Tuning an antibody against a peptidyl-prolyl isomerase

The target was a peptidyl-prolyl cis-trans isomerase, an enzyme that helps the peptide bond before a proline switch between its two forms. The site was a pocket of aromatic and aliphatic side chains with a more polar rim, and the binder was an antibody Fv.

Target sequence: MTDTNSKPEVDAPQGPAPEDLVIEDIVVGDGPEAAPGSTVDVHYLGVEYDSGEEFDSSWSRGQSINFPLQALIAGWQEGIPGMKVGGRRQLIVPPQKAYGPAGGGHQLSGKTLIFVIDLLGVS

Starting design: VH: QVQLVQSGAEVKKPGSSVKVSCKASGGASYNGDSHWVRQAPGQGLEWMGIIYPSDGETYYNQRFKGRVTITADESTSTAYMELSSLRSEDTAVYYCARPVTPIYKVAIMDVWGQGTLVTVSS VL: DIVMTQTPLSLSVTPGQPASISCRSSQSLVDSDGDSNLHWYLQKPGQSPQLLIYEVSFRDSGVPDRFSGSGSGTDFTLKISRVEAEDVGVYYCMQNLEYPRTFGQGTKLEIK

Predicted starting complex, target first:
């Protein structure tokens, strides 16, 4: 049984990074469903695909984050709708749906990213 | 919570230099873009420059070009701003700022340090 | 440099009444992705600046819904539907479309 009250662990992926957004439910929630353009309350963990290194986590800050999807990277805008509150979802986000190609000036430009997202609320 | 803690107030003589530190704590390994903004007494905000810690790239407001050096130490999550050839008009509060998280599609300054007063007087 | 012009520079408002602050940029703030690079900050007396609104209309976490932002291109507005005593301070617009980042001159909001 997956424990959604604690920070998830991300196994080091094998093989080449996917070219497209990959969406995989770890836990399917039974609460309200997130729609495109929703404001979501989440816990999340972000890990670089190639290095396996964590680059961000709401768990390390001890508090969930409340975001309008429209203000977030494209991979989240596409990958979170359909999630239900109480669920946990993994996204593998290619650079074009995150921070763009290498050399773009962002710390994470050119990188494929893995997110594990717990949906705590929608509005 | 992510916090930015800056070094303490400084009193400097004209012609000298000051180096202000800004240490991030309370977050994950994310070492975000570090902006520096100053505010002279009774005046508005003036953006000084930015460093991207991942590759060390810097951009400076041309009004400070040649006098401002921004650096970062990723291992300590600390950014530094050094202003050289100080003049009395450099008396100001100096702030560091950065985004709390990289997941915003537009980089913003939503975490600010407490400010460091630098007084330049003879 | 992109010049950011705020009007008015000072506002005195009766509690409970609305307030409106204008920000105009010397060029469009829309980037190649269609996003508008205009943000609003509040500096309360004796405090560091704090983000209020990003990308024109998104409220930062914890910002009351009486604050709203609107506009496009070069003309932007911050509105407070009902001013409260805690809203006093100096409001700045800021662009991050290009370097250097630039702020407006600030609008001081006072309670009368």

All structures and effects here were computed from a model of the interface, and none was measured. Antibody residues carry H: or L: for the heavy or light chain and are numbered sequentially along each. Target residues have no prefix.

In the starting model, CDR-H3 reached into the pocket, placing H:Ile103 among Tyr44, Phe67, Leu72, Trp76 and Phe115. CDR-H1 and CDR-H2 lay along the rim near Gln107, while CDR-L2 covered Pro68 and Ala71. Each step was made on the working design, meaning the best one so far.

Step 1 was L:F58Y, which added a hydroxyl to the CDR-L2 ring resting on Pro68 and Ala71. Once it was introduced, the antibody became a weaker binder in the prediction. The model could not place the variant reliably. A hydroxyl can be costly to take out of water, but there were no trustworthy contacts to confirm that explanation.

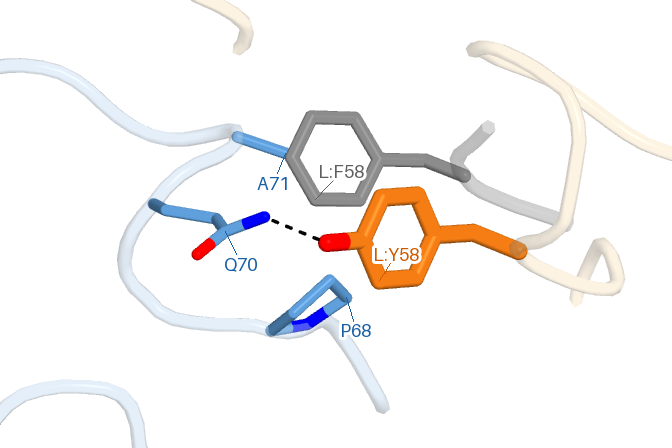
L:F58Y beside Pro68, Gln70 and Ala71, with the old side chain in gray, the new one in orange and target residues in blue. Each close-up shows one of several predicted models, with close polar atoms joined by dashes; the description keeps to bonds found in a majority of the models.

Step 2, H:G32A, gave a methyl group to a CDR-H1 glycine that only grazed Gln107. The prediction: no real change in binding. Alanine brushed Gln107 just as lightly, suggesting that the methyl had room but little to grip. The glycine stayed.

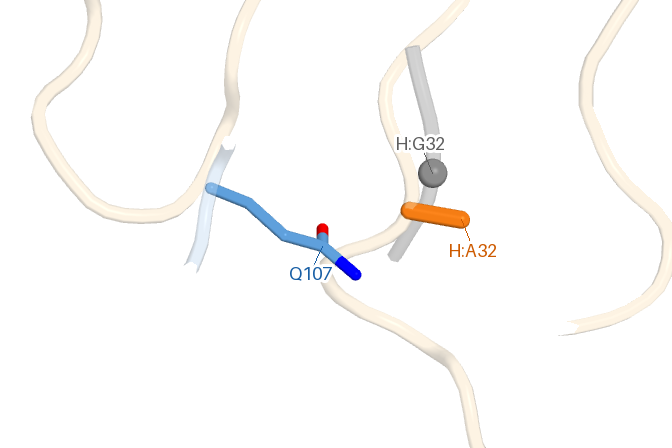
H:G32A next to Gln107.

Step 3 paired H:S29H with L:F58T. The serine had sat at the edge of Glu54 and Phe55, and the phenylalanine had covered Pro68 and Ala71. Together the mutations were predicted to strongly disfavor complex formation, and no dependable arrangement of the complex emerged. Threonine may have been too small to replace the ring, or histidine may have fitted the rim poorly, but the two effects could not be separated.

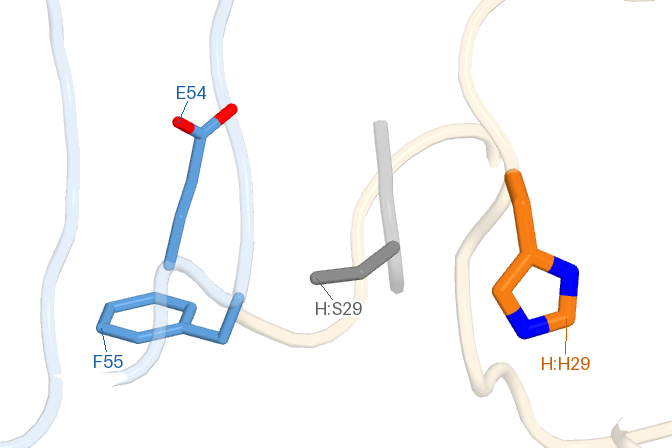
H:S29H near Glu54 and Phe55, with the variant overlaid on the earlier design's pose.

Step 4 combined H:G32M, at the glycine skimming Gln107, with L:F58Y over Pro68 and Ala71. With both in place, the antibody became a weaker predicted binder, and its position on the target was uncertain. The tyrosine had already been a setback alone, so the methionine could not be assigned the blame.

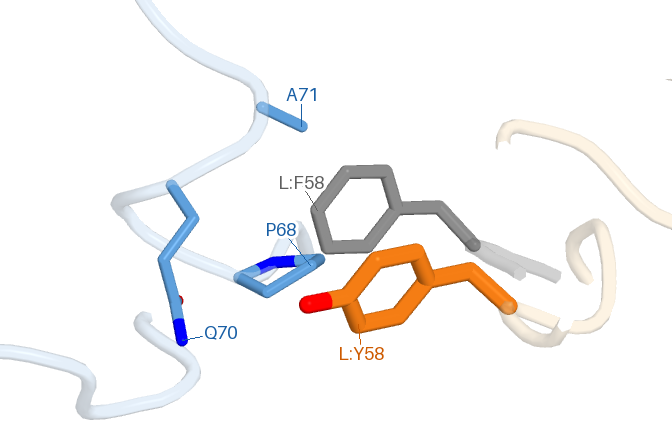
L:F58Y with Pro68, Gln70 and Ala71.

Step 5 made H:K105Y in CDR-H3. The lysine had lain against Ala71 and Leu72, hydrogen bonded to the backbone of Gln70, and paired its own backbone with that of Ala71. The computed result: a far worse binder. The variant had no convincing placement. A flexible lysine can stretch over a nonpolar surface and still offer its tip to a carbonyl, a combination that a rigid ring probably could not reproduce.

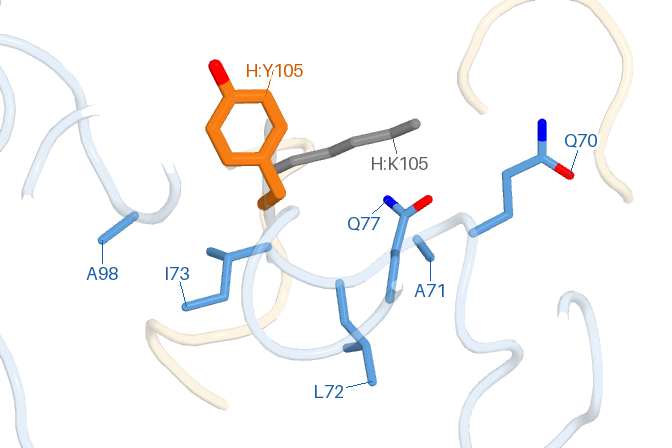
H:K105Y among Gln70, Ala71, Leu72 and Ile73.

Step 6 tried H:S29K at the serine loosely touching Glu54 and Phe55. In the model, it likely left complex formation unaffected. Lysine made the same faint contacts, while H:Gln1 lost a hydrogen bond to Gln63. A positive charge near Glu54 had produced no salt bridge, and the mutation was set aside.

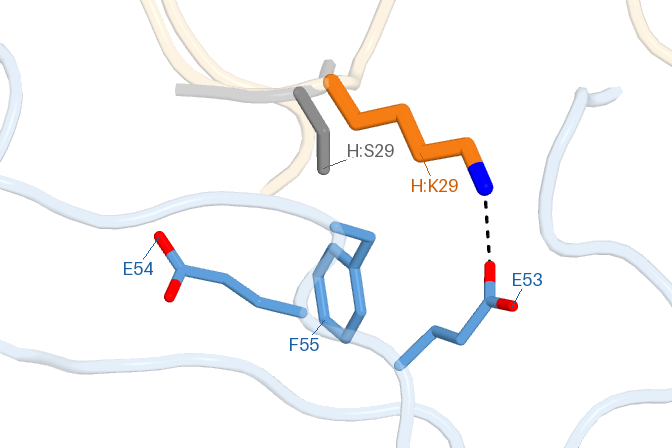
H:S29K alongside Glu53, Glu54 and Phe55.

Step 7 was H:P102R. This CDR-H3 proline had nestled against Phe55, Asp56 and Leu108, with a backbone hydrogen bond to Tyr99. Once arginine was introduced, the antibody was predicted to bind neither more tightly nor more weakly. The proline's packing disappeared, but the backbone now bonded to Asp56 as well as Tyr99. Elsewhere, the H:Val100 backbone bonded to Arg61 and H:Ile103 reached Ile65, while H:Gln1, H:Tyr30 and H:Tyr52 lost contacts with Gln63, Gln107 and Gly105, respectively. Gains and losses may have cancelled, and proline was retained.

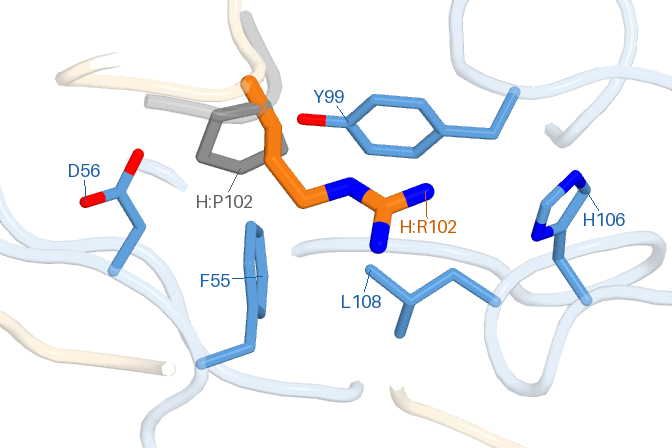
H:P102R surrounded by Phe55, Asp56, Tyr99 and Leu108.

Step 8, H:S54H, enlarged a CDR-H2 serine that sat against Gln107. The prediction: a worse binder. The model did not settle on a reliable complex, so crowding is only a plausible explanation. An imidazole ring needs considerably more space than a hydroxyl.

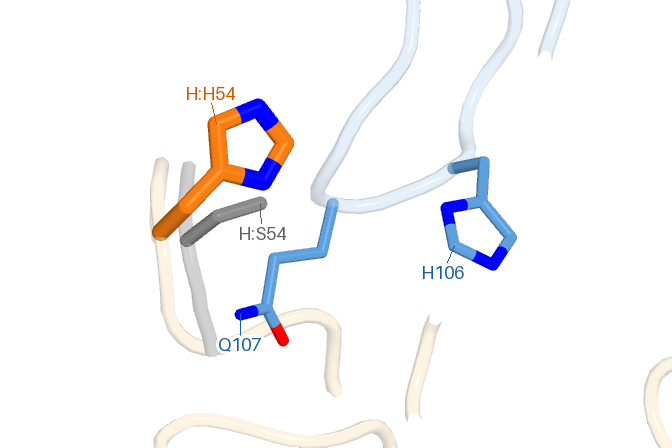
H:S54H near His106 and Gln107, with the variant overlaid on the earlier design's pose.

Step 9 trimmed the pocket residue with H:I103V. Besides touching Tyr44, Phe67, Leu72, Trp76 and Phe115, the isoleucine had used its backbone to hydrogen bond with Ile73 and Tyr99. By the model's estimate, the mutation likely disfavored complex formation. The new contacts could not be read with confidence. Valine is also branched and nonpolar but is a carbon shorter, so it probably left the pocket underfilled.

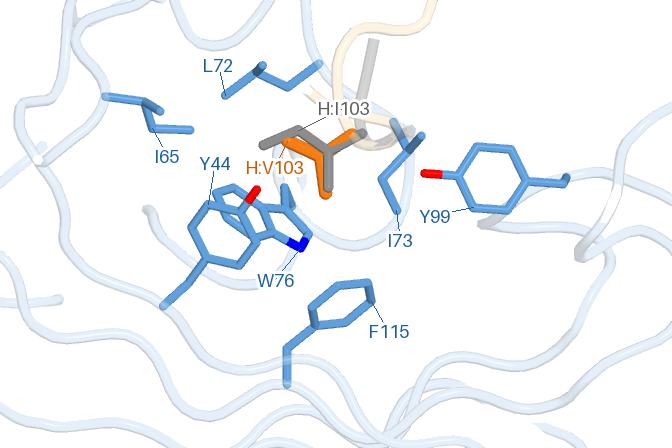
H:I103V amid Tyr44, Leu72, Ile73, Trp76, Tyr99 and Phe115.

Step 10 made H:A28L at a CDR-H1 alanine with no lasting contact with the target. Once leucine was introduced, the antibody became a tighter predicted binder, and this became the working design. Leucine itself only brushed Arg61. Nearby, however, H:Ser29 gained a hydrogen bond to the Phe55 backbone, and the H:Asn31 backbone gained one to Gln107. H:Gln1 let go of Gln63, and H:Tyr30 of Gln107. The benefit may have come mostly from reseating the loop.

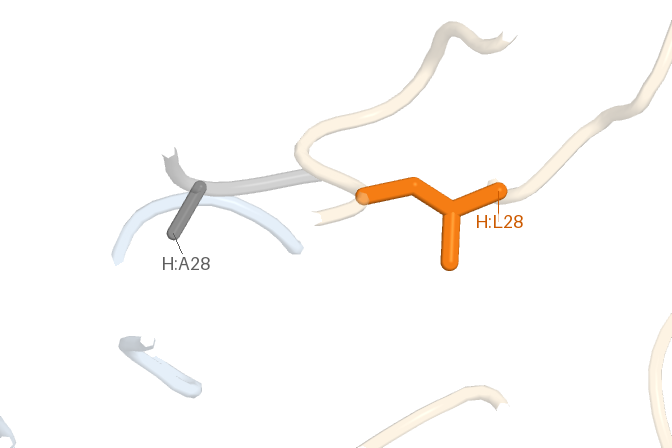
H:A28L with the old binder overlaid on the new pose and no target residue near enough to draw.

Step 11 brought L:F58Y into this new background, where the phenylalanine touched Gln70 as well as Pro68 and Ala71. The computed result: essentially no change in binding. Tyrosine stayed against Pro68 and Ala71 and hydrogen bonded to Gln70, perhaps just repaying the cost of taking its hydroxyl out of water. The contrast with step 1 suggested that its effect depended on the rest of the design. Phenylalanine was kept.

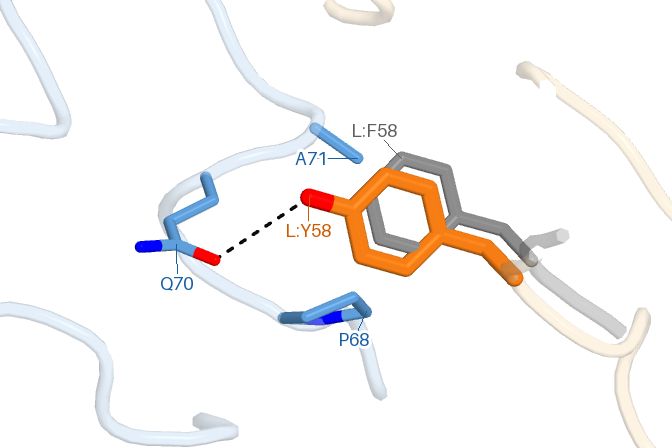
L:F58Y shown with Pro68, Gln70 and Ala71.

Step 12, H:P53A, replaced a CDR-H2 proline that had no consistent target partner. The model suggested that it left complex formation unaffected. Alanine made only glancing contact with Gln107, and the proline's rigidity seemed dispensable here. The working design did not change.

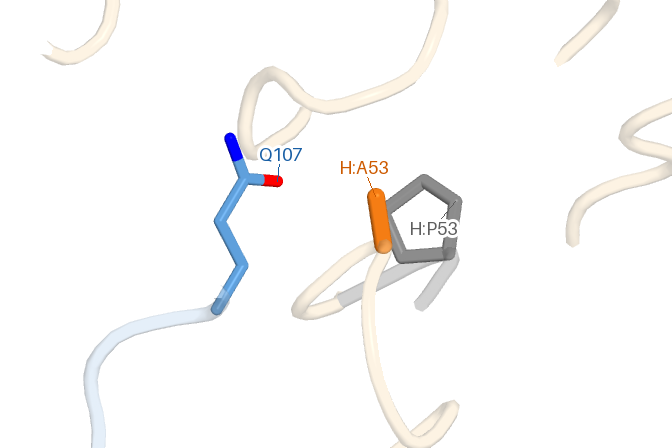
H:P53A near Gln107.

Step 13 combined H:N31D with H:Y104A. The asparagine's backbone had bonded to Gln107, and the CDR-H3 tyrosine had leaned on Phe67. Once both were introduced, predicted binding weakened. Aspartate preserved the backbone bond, but alanine lost Phe67 and only grazed Ala71 and Leu72. L:Tyr54 picked up contact with Phe67, and L:Phe58 came away from Ala71. Either the loss of the large side chain or the new negative charge could have been responsible.

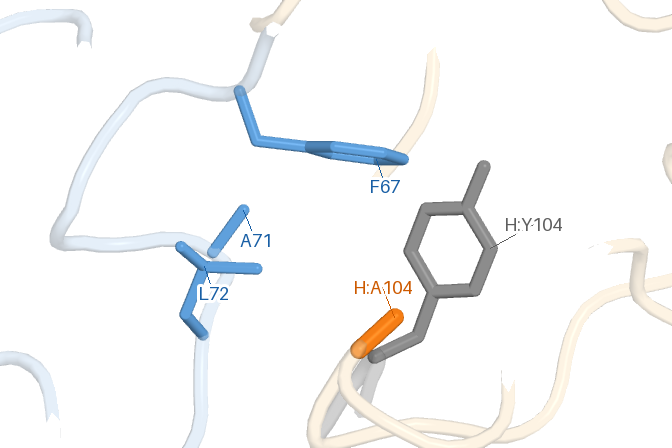
H:Y104A beside Phe67, Ala71 and Leu72.

Step 14, H:D33N, removed the charge from an aspartate in marginal contact with Gln107. The prediction: about the same binding. Asparagine had no persistent target contact, although H:Ile103 gained one with Ile65. The charge apparently mattered little at this position, and the mutation was not carried forward.

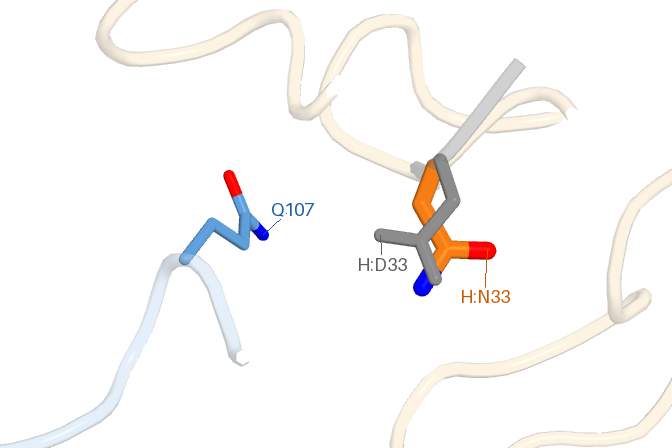
H:D33N with Gln107.

Step 15 made H:N31K at the asparagine whose backbone bonded to Gln107. According to the model, it likely favored complex formation, and it joined H:A28L in the working design. Lysine kept that bond, H:Ser29 switched its hydrogen bond from the backbone of Phe55 to that of Ser57, and H:Tyr30 settled against Asp56. The loop seemed to have adjusted again. A positive charge might also have suited a rim bearing Glu54 and Asp56, though no salt bridge appeared.

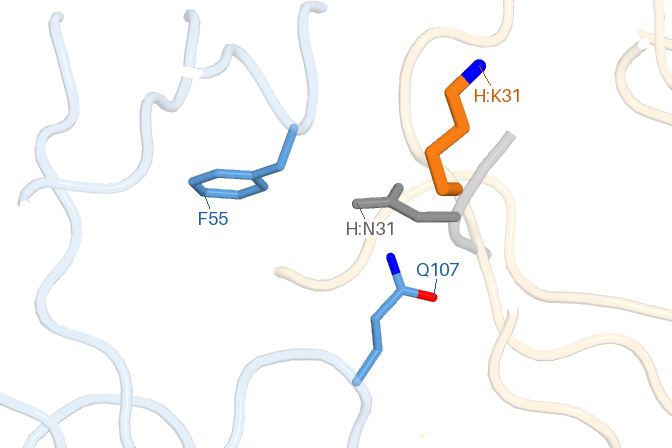
H:N31K near Phe55 and Gln107.

Step 16 exchanged that lysine, with its backbone bond to Gln107, through H:K31L. With leucine in place, the antibody became a weaker binder in the model, so lysine stayed. Leucine had no stable hold on the target, and H:Ser29 lost its bond to Ser57, although the H:Val100 backbone gained one to Arg61. Asparagine, aspartate and lysine had all supported the Gln107 bond, suggesting that a polar side chain helped keep this backbone in position.

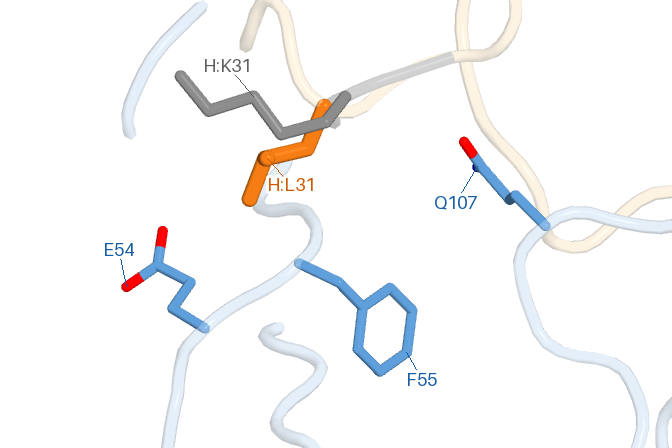
H:K31L with Glu54, Phe55 and Gln107.

Step 17 paired H:V100L with H:Y104R in CDR-H3. The valine had rested on Arg61, and the tyrosine by now touched both Phe67 and Leu72. The computed result: a better binder, and both mutations were kept. Leucine still lay against Arg61, and arginine against Phe67. L:Ser61 gained a hydrogen bond to the Asn66 backbone, while the H:Ile103 backbone lost its bond to Tyr99. Leucine may have covered the aliphatic stem of Arg61 better, and arginine can interact favorably with an aromatic face, but neither mutation was tested alone.

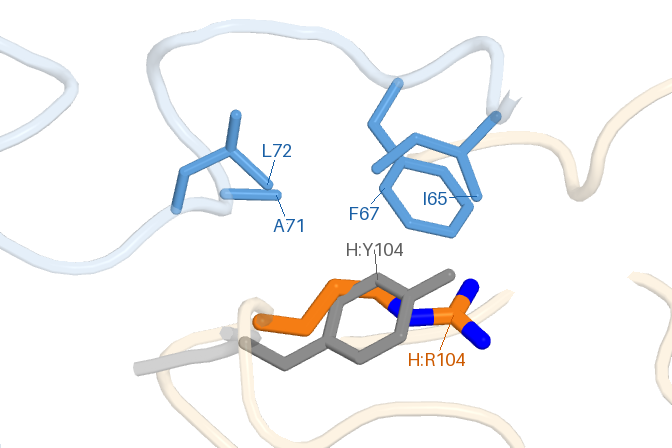
H:Y104R among Ile65, Phe67, Ala71 and Leu72.

The best design overall carried H:A28L, H:N31K, H:V100L and H:Y104R. It was predicted to be a far better binder than the starting antibody, and its interface was modelled with confidence.

Final design: VH: QVQLVQSGAEVKKPGSSVKVSCKASGGLSYKGDSHWVRQAPGQGLEWMGIIYPSDGETYYNQRFKGRVTITADESTSTAYMELSSLRSEDTAVYYCARPLTPIRKVAIMDVWGQGTLVTVSS VL: DIVMTQTPLSLSVTPGQPASISCRSSQSLVDSDGDSNLHWYLQKPGQSPQLLIYEVSFRDSGVPDRFSGSGSGTDFTLKISRVEAEDVGVYYCMQNLEYPRTFGQGTKLEIK

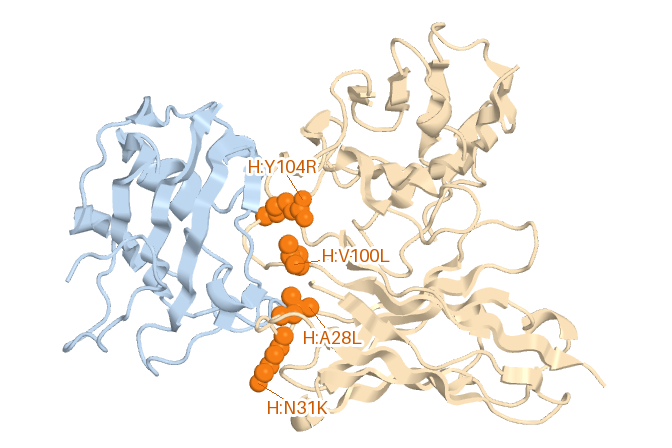
The whole final complex, with the target in pale blue, the binder in pale orange and side chains that differ from the start as orange spheres.

For this target, the predictions favored an interface built around CDR-H3. H:Ile103 supplied a nonpolar side chain large enough for the pocket, H:Thr101 offered hydrogen bonds to Tyr44 and Asp56, and the long, flexible H:Lys105 ran along Gln70, Ala71 and Leu72. Leucine at H:100 and arginine at H:104 were favored as a pair, covering Arg61 and Phe67, while H:102 accepted either proline or arginine.

Around the rim, the predictions favored leucine at H:28 and lysine at H:31, apparently for how they seated CDR-H1, along with a small serine at H:54 against Gln107 and a phenylalanine at L:58 over Pro68 and Ala71. They argued against shortening H:103 to valine, putting tyrosine at H:105, enlarging H:54 to histidine or placing leucine at H:31. Tyrosine at L:58 was neutral at best.